# A nanobody against a Rhodococcus rhodanese-like protein

The target is a rhodanese-like domain-containing protein from Rhodococcus. The site combines its N-terminal segment, a nearby helix, several loops and its C-terminal tail.

Target sequence: MVELNSGSSVAPEVAHQVVSDGGMLIDVRRVATREEAGVINGAISVLKPDVTIRFGSGGDLEHAARDRPIVVFCTSEGGSGPVVEQLAAMGFTPVVHVSGGYPAWRGAGLDPLPESATGSWS

Starting nanobody (VHH): QVQLVESGGGLVQAGGSLRLSCAASGSLSSFSRMGWYRQAPGKERELVAAIYILAGLTYYADSVKGRFTISRDNAKNTVYLQMNSLKPEDTAVYYCAARDRRSGELYWGQGTQVTVSS

Predicted structure:
Amino acid sequence: MVELNSGSSVAPEVAHQVVSDGGMLIDVRRVATREEAGVINGAISVLKPDVTIRFGSGGDLEHAARDRPIVVFCTSEGGSGPVVEQLAAMGFTPVVHVSGGYPAWRGAGLDPLPESATGSWS
Amino acid sequence: QVQLVESGGGLVQAGGSLRLSCAASGSLSSFSRMGWYRQAPGKERELVAAIYILAGLTYYADSVKGRFTISRDNAKNTVYLQMNSLKPEDTAVYYCAARDRRSGELYWGQGTQVTVSS
Repeated sequence: MVELNSGSSVAPEVAHQVVSDGGMLIDVRRVATREEAGVINGAISVLKPDVTIRFGSGGDLEHAARDRPIVVFCTSEGGSGPVVEQLAAMGFTPVVHVSGGYPAWRGAGLDPLPESATGSWS
Repeated sequence: QVQLVESGGGLVQAGGSLRLSCAASGSLSSFSRMGWYRQAPGKERELVAAIYILAGLTYYADSVKGRFTISRDNAKNTVYLQMNSLKPEDTAVYYCAARDRRSGELYWGQGTQVTVSS
């Protein structure tokens, strides 16, 4: 049984399992990067400067359950790591990111995320 | 209506062990996640350990890693929390929780007191 460690990076297959089982997938790449490289259907786009605003008081993600697993990705772990730390500081747990970032997710040949991955976890 | 029945709480000296049980009224396969939360006096309820039923993943809070182990017995529709090397700061009411896979509804047990004396 694979142990999910908050703050760590996880293989794309593990991230996919987390999100498929109700976790939230957060894309923190810049708009231009998403336009050039593509997106993951079911991911919520959150620009890095907007994390506190979106998840904070009055933000559209304020009511996300603090115990809902969050998977963050950027082009690389260097880009997503700070966001993982920021979300953990806001009380979310577990928070992980994708080892190898978007390119690794893309290269893993994963099935599309289920419809349940796009819903609110209340 | 899902029912969760907790047992195994009590008073134990620091360094001791307890095993909590949470029996569900139905199959564990109907849940996306089962787990244990705890709430100490004056603190918010926190997730301690969880098992993601279909994914086969486990989660532990940093404060309990290496000391607590979550496990399941599908035949008994039961999830366990083995708590070893208990510390006074583990004193709390422990709640079992299960999230329904289809509706997303979160069901709670009534809680069991764990008190760790020094």

Numbering runs sequentially along each chain, without an antibody scheme. All structures and outcomes here are computed predictions, untested by experiment. Each candidate makes substitutions in the nanobody, starting from the best design so far, and only an improvement is carried forward.

## CDR1 and CDR2

Problem: Before R33Y with I51M goes on the order sheet, is it predicted to hurt binding?

Solution: Yes, predicted binding suffers. In the starting design, binder R33 makes a salt bridge and a backbone hydrogen bond with target D67, while binder I51 rests against target M1. The candidate cannot be placed reliably on the target, so its contacts offer no explanation.

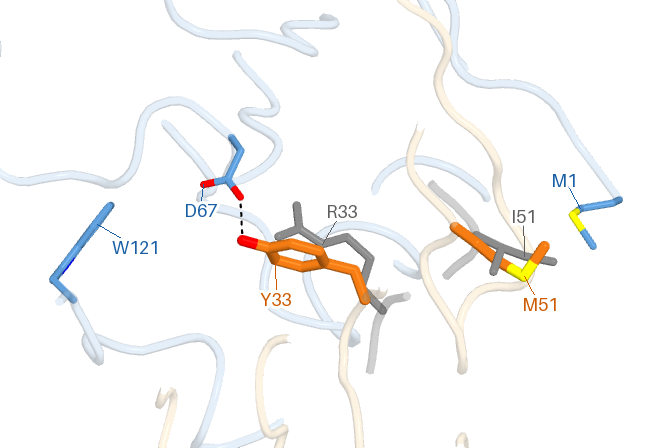
R33Y and I51M are shown near target M1, D67 and W121, with old side chains in gray, new ones in orange and target residues in blue. Only one of the repeated predictions is pictured each time, with dashes for its possible hydrogen bonds; the discussion ignores those that don't recur across predictions.

Problem: Does R33Y with L57I outperform the starting design in predicted binding?

Solution: It does, and both substitutions are kept. Binder Y33 gives up the salt bridge but hydrogen-bonds to target D67 and lies against P69. Binder I57 still meets target V2, trading V14 and V18 for L4 and Q17. Elsewhere, binder S32 and I53 gain hydrogen bonds to target D21, while binder G56 loses one to target V2. The loops seem to settle differently, and this pair alone cannot divide the credit.

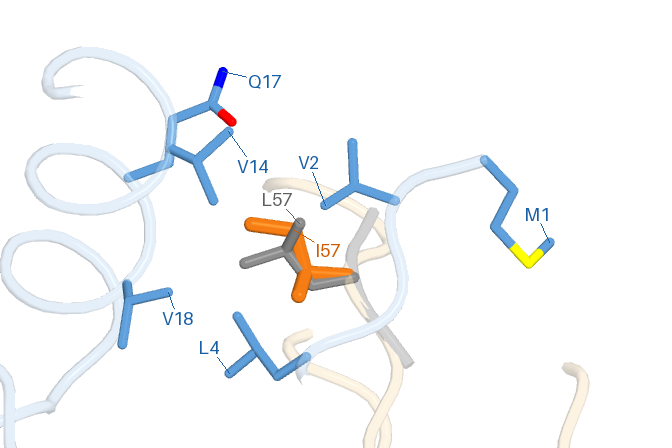
L57I is shown with target V2, L4, V14, Q17 and V18.

## Around the target's D21 and N-terminus

Problem: Is L54R expected to bind more tightly or more loosely than the best design so far?

Solution: Much more loosely, by prediction. Binder L54 leans on target D21 and hydrogen-bonds to it through its backbone. Arginine might seem a natural partner for aspartate, but no dependable complex emerges to show why it fares poorly.

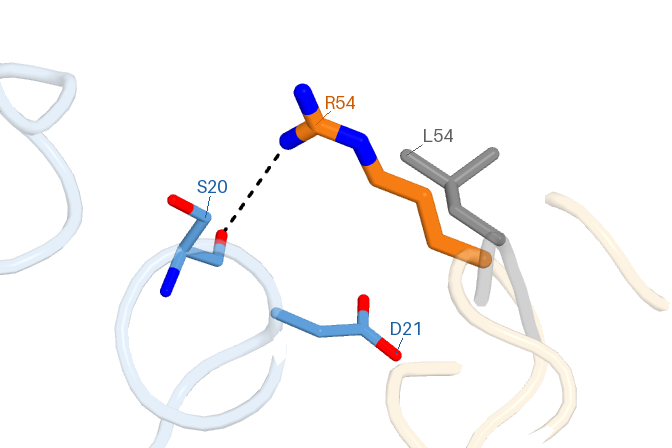
L54R is shown beside target S20 and D21.

Problem: Does R101N affect how the nanobody binds in the model?

Solution: It seems to: predicted binding weakens sharply. Binder R101 forms a salt bridge with target D21, which a shorter, neutral asparagine cannot do. That loss is a plausible cause, though the candidate's position on the target is uncertain.

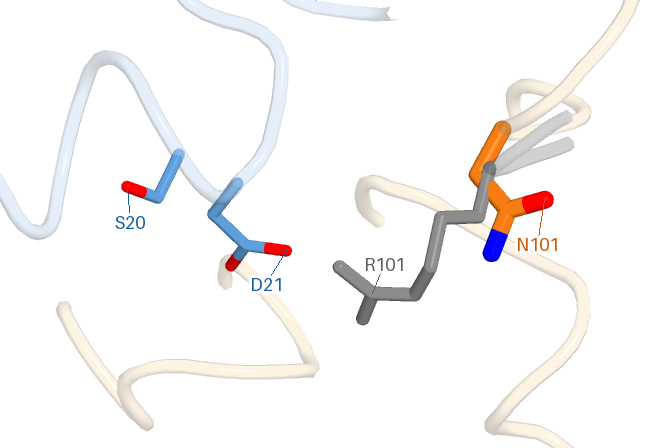
R101N is shown beside target S20 and D21.

Problem: Does I53M with G56Y give the target a stronger predicted partner?

Solution: No, a far weaker one in the model. Binder I53 hydrogen-bonds to target D21 through its backbone, and binder G56 only grazes target M1 and V2. Tyrosine may not fit where glycine does, but there is no reliable structure to check, and either substitution could be responsible.

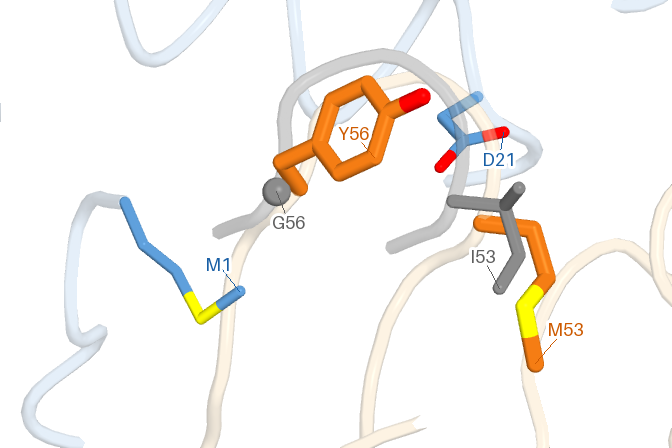
G56Y and I53M are shown with target M1 and D21.

Problem: Before we order I53L with T58G, should we expect it to hurt binding?

Solution: Yes, predicted binding suffers badly. The backbone of binder T58 pairs with that of target V2 and L4, and binder I53 bonds to target D21. Flexible glycine could loosen the pairing, or leucine could disturb the loop; the new complex is too uncertain to say.

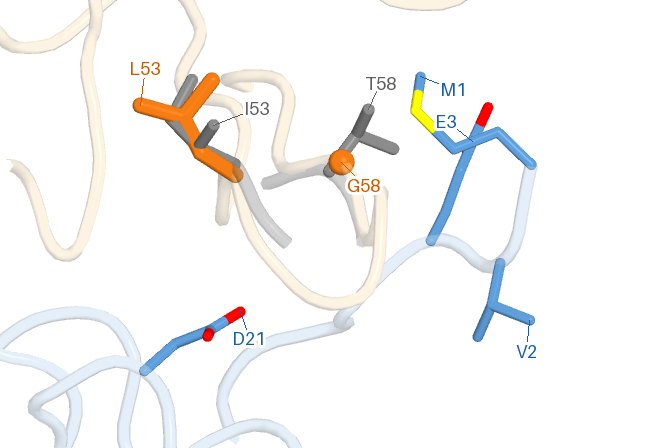
T58G and I53L are shown with target M1, V2, E3 and D21.

## The target's loops at P69 and P94

Problem: Is it fair to say that Y33R with Y59W outperforms the best design so far in the model?

Solution: No, it is predicted to underperform. Binder R33 recovers its salt bridge with target D67 and reaches W121, but leaves P69. Binder W59 covers target L4, T93 and P94 without tyrosine's hydrogen bond to T93. Either trade could account for the decline.

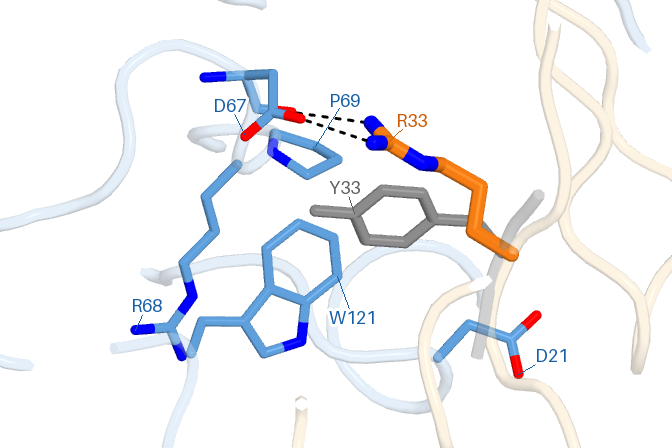
Y33R is shown among target D21, D67, R68, P69 and W121.

## CDR2 along the helix and N-terminal segment

Problem: Is A55S predicted to bind more tightly or more loosely?

Solution: More tightly, in the model, and it is carried forward. Binder A55 simply touches target Q17, whereas serine hydrogen-bonds to target D21 through both backbone and side chain. A small hydroxyl donor appears well suited to this acidic spot.

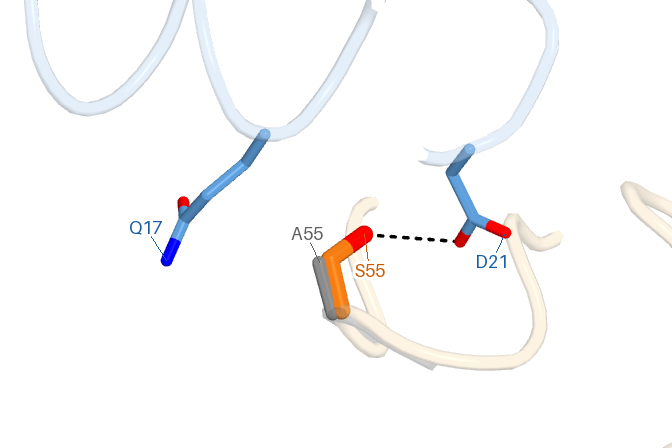
A55S is shown with target Q17 and D21.

Problem: Does T58V make a difference to computed binding?

Solution: It seems to: predicted binding improves, and valine stays. Binder V58 preserves the backbone hydrogen bonds to target V2 and L4 and adds contact with M1 and E3. Valine has threonine's branched shape with a methyl in place of the hydroxyl, which probably suits the nonpolar parts of those neighbors.

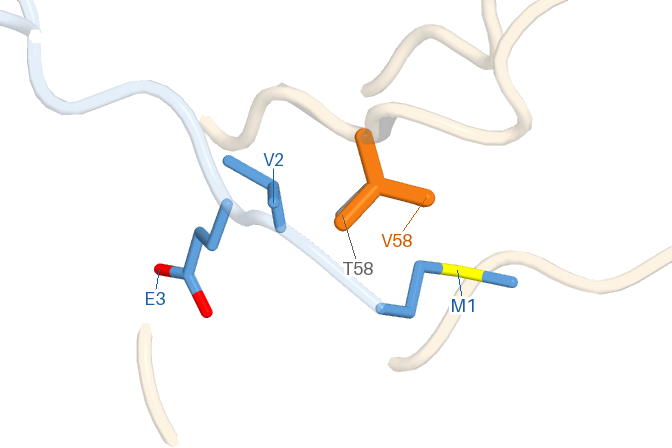
T58V is shown against target M1, V2 and E3.

Problem: Would V58Y with R101I make a stronger partner in the model?

Solution: No, the prediction is for a much weaker one. Binder Y58 retains valine's contacts and also rests on target V2. Binder I101, however, loses the salt bridge and hardly reaches target D21. Given R101N, the missing charge is the likelier cause, although tyrosine is not tested alone.

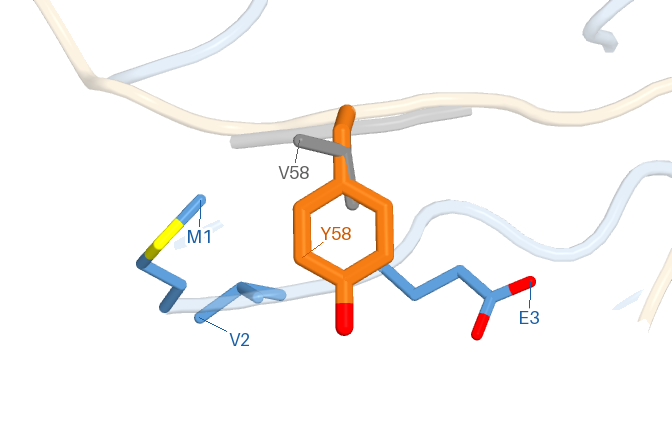
V58Y is shown against target M1, V2 and E3.

## CDR1 and the binder's Y59

Problem: Before S32T with Y59W joins the order, is it expected to harm binding?

Solution: Yes, predicted binding falls steeply. Binder T32 keeps serine's contact with target W121 and adds D21 and G22. Binder W59 again touches more of the target but lacks the hydrogen bond to target T93. Crowding at binder position 32, the lost bond, or both may be responsible.

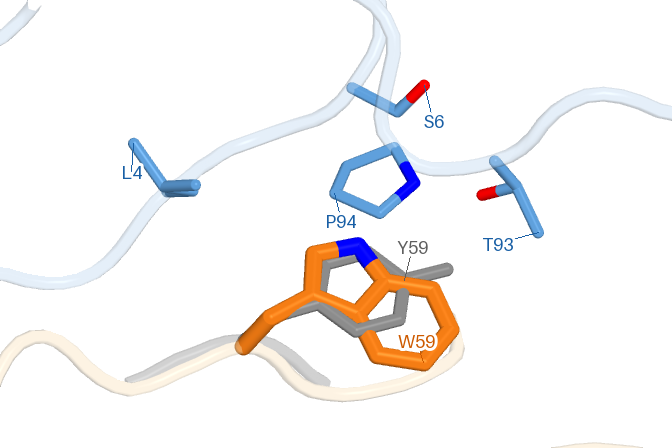
Y59W is shown with target L4, S6, T93 and P94.

Problem: Does Y33R alone outperform the best design so far in predicted binding?

Solution: No, it underperforms by a wide computed margin. Arginine exchanges the ring's contact with target P69 for a salt bridge to D67 and contact with W121. Meanwhile, binder S32 leaves target W121, and binder I53 and L54 lose their backbone hydrogen bonds to target D21. Tyrosine apparently helps seat the surrounding loops, which may matter more than this salt bridge.

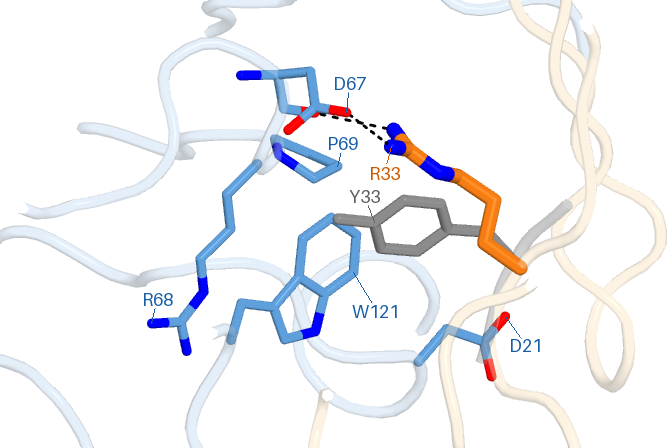
Y33R is shown with target D21, D67, R68, P69 and W121.

Problem: Should we expect Y59S to bind more tightly or more loosely?

Solution: Far more loosely, the model says. Binder Y59 lies against target P94 and hydrogen-bonds to T93, while serine merely brushes target L4 and P94. Both carry a hydroxyl, but tyrosine's ring probably supplies the necessary reach and surface.

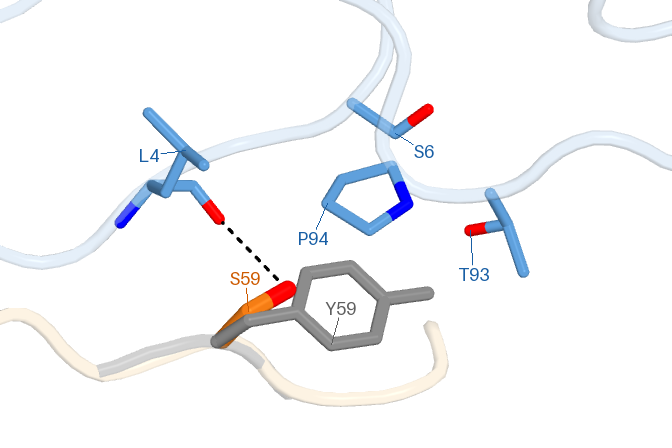
Y59S is shown with target L4, S6, T93 and P94.

Problem: Does S32N affect modelled binding?

Solution: It seems to: predicted binding weakens greatly. Binder S32 touches target W121, whereas asparagine presses against target D21 and G22 instead. Threonine makes those same new contacts, suggesting that larger side chains intrude on this region.

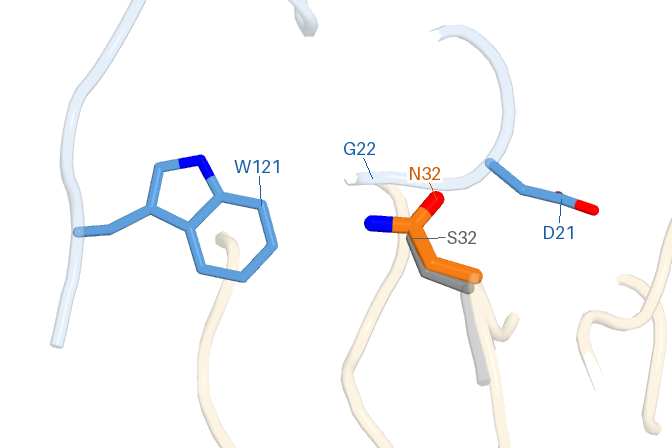
S32N is shown near target D21, G22 and W121.

## The tip of CDR2

Problem: Does L54M with G104L offer the target a stronger predicted partner?

Solution: No, a much weaker one by computation. Binder L54 sits on target D21, and binder G104 just skims target W121. Leucine may be too bulky for the glycine's place, but without a trustworthy complex the cause stays open.

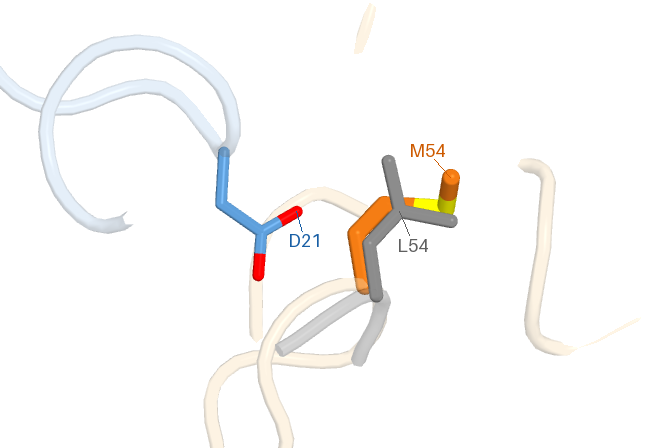
L54M is shown beside target D21.

Problem: Before ordering L54H, should we expect binding to suffer?

Solution: Yes, predicted binding suffers heavily. Binder H54 still touches target D21 but loses the backbone hydrogen bond, and a new bond from binder Y33 to the backbone of target D67 does not compensate. Leucine may help hold the loop's backbone in position.

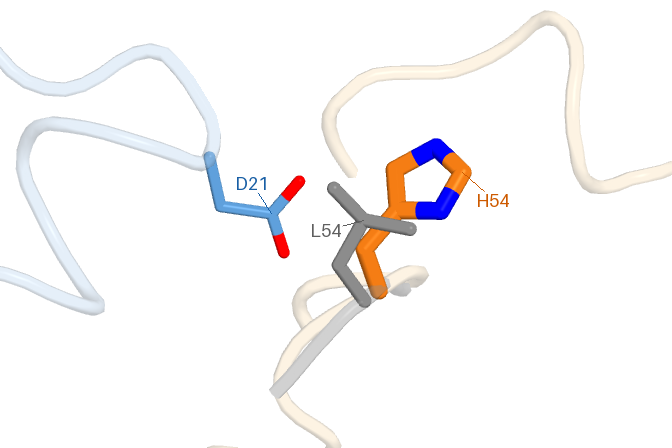
L54H is shown beside target D21.

## CDR3 and the target's D67

Problem: Is it fair to say that D100L with L106R outperforms the best design so far in the model?

Solution: Yes, it is predicted to do better, and both are kept. Binder L106 scarcely reaches target D67, while arginine forms a salt bridge with it. Binder position 100 only grazes target W121 either way. Binder Y33, L47 and R99 also gain contacts with target W121, D67 and S122, respectively. The salt bridge is an appealing explanation, but removing the aspartate's charge may contribute too.

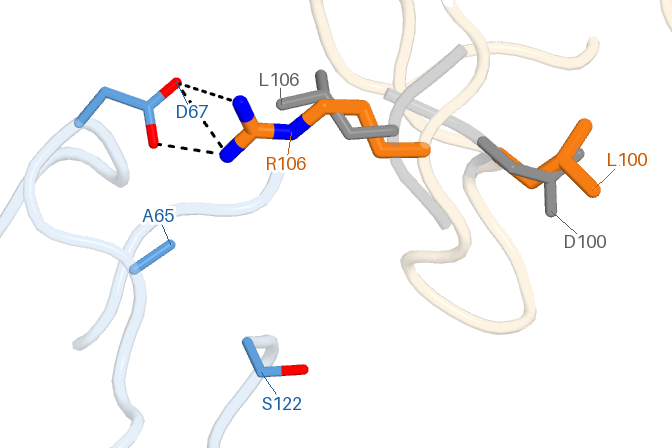
L106R and D100L are shown with target A65, D67 and S122.

Problem: Is R106Y predicted to bind more tightly or more loosely?

Solution: Much more loosely, in the model. Binder Y106 replaces the salt bridge to target D67 with a hydrogen bond. Binder Y33 leaves target W121, and binder R99 loses its bond to target S122 and approaches the target's like-charged R68. Positive charge at position 106 thus appears valuable.

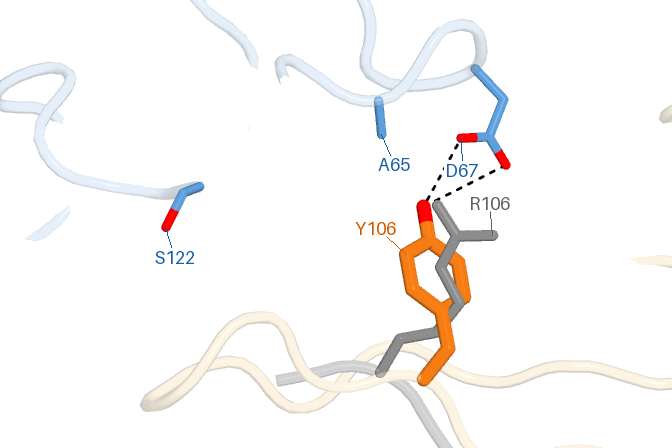
R106Y is shown with target A65, D67 and S122.

## The whole interface

The best design overall carries R33Y, A55S, L57I, T58V, D100L and L106R. It is predicted to be far better than the start, with a confidently modelled interface.

Final sequence: QVQLVESGGGLVQAGGSLRLSCAASGSLSSFSYMGWYRQAPGKERELVAAIYILSGIVYYADSVKGRFTISRDNAKNTVYLQMNSLKPEDTAVYYCAARLRRSGERYWGQGTQVTVSS

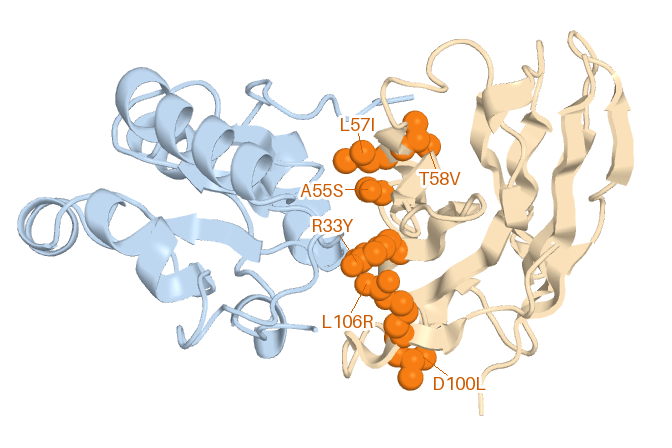
The final complex is shown with the target in pale blue, the binder in pale orange and side chains that differ from the start as orange spheres.

The predictions favor a binder that engages both target D21 and D67. Target D21 takes a salt bridge from binder R101, a small hydroxyl from S55, and backbone hydrogen bonds from binder positions 53 to 55. Target D67 pairs with binder R106 and Y37, leaving binder position 33 to a tyrosine that covers target P69 and W121.

Along the target's N-terminus, they favor backbone pairing supported by branched, nonpolar side chains at binder positions 57 and 58. Binder position 59 does best as tyrosine, with its ring on target P94 and its hydroxyl reaching T93.

The predictions argue against removing the charge at binder position 101 or 106, enlarging S32, replacing L54 or shrinking Y59. Bulky replacements for binder G56 and G104 are also suspect, though tested only in pairs. Nor is an arginine near an aspartate automatically favored: at binder positions 33 and 54, the model prefers tyrosine and leucine.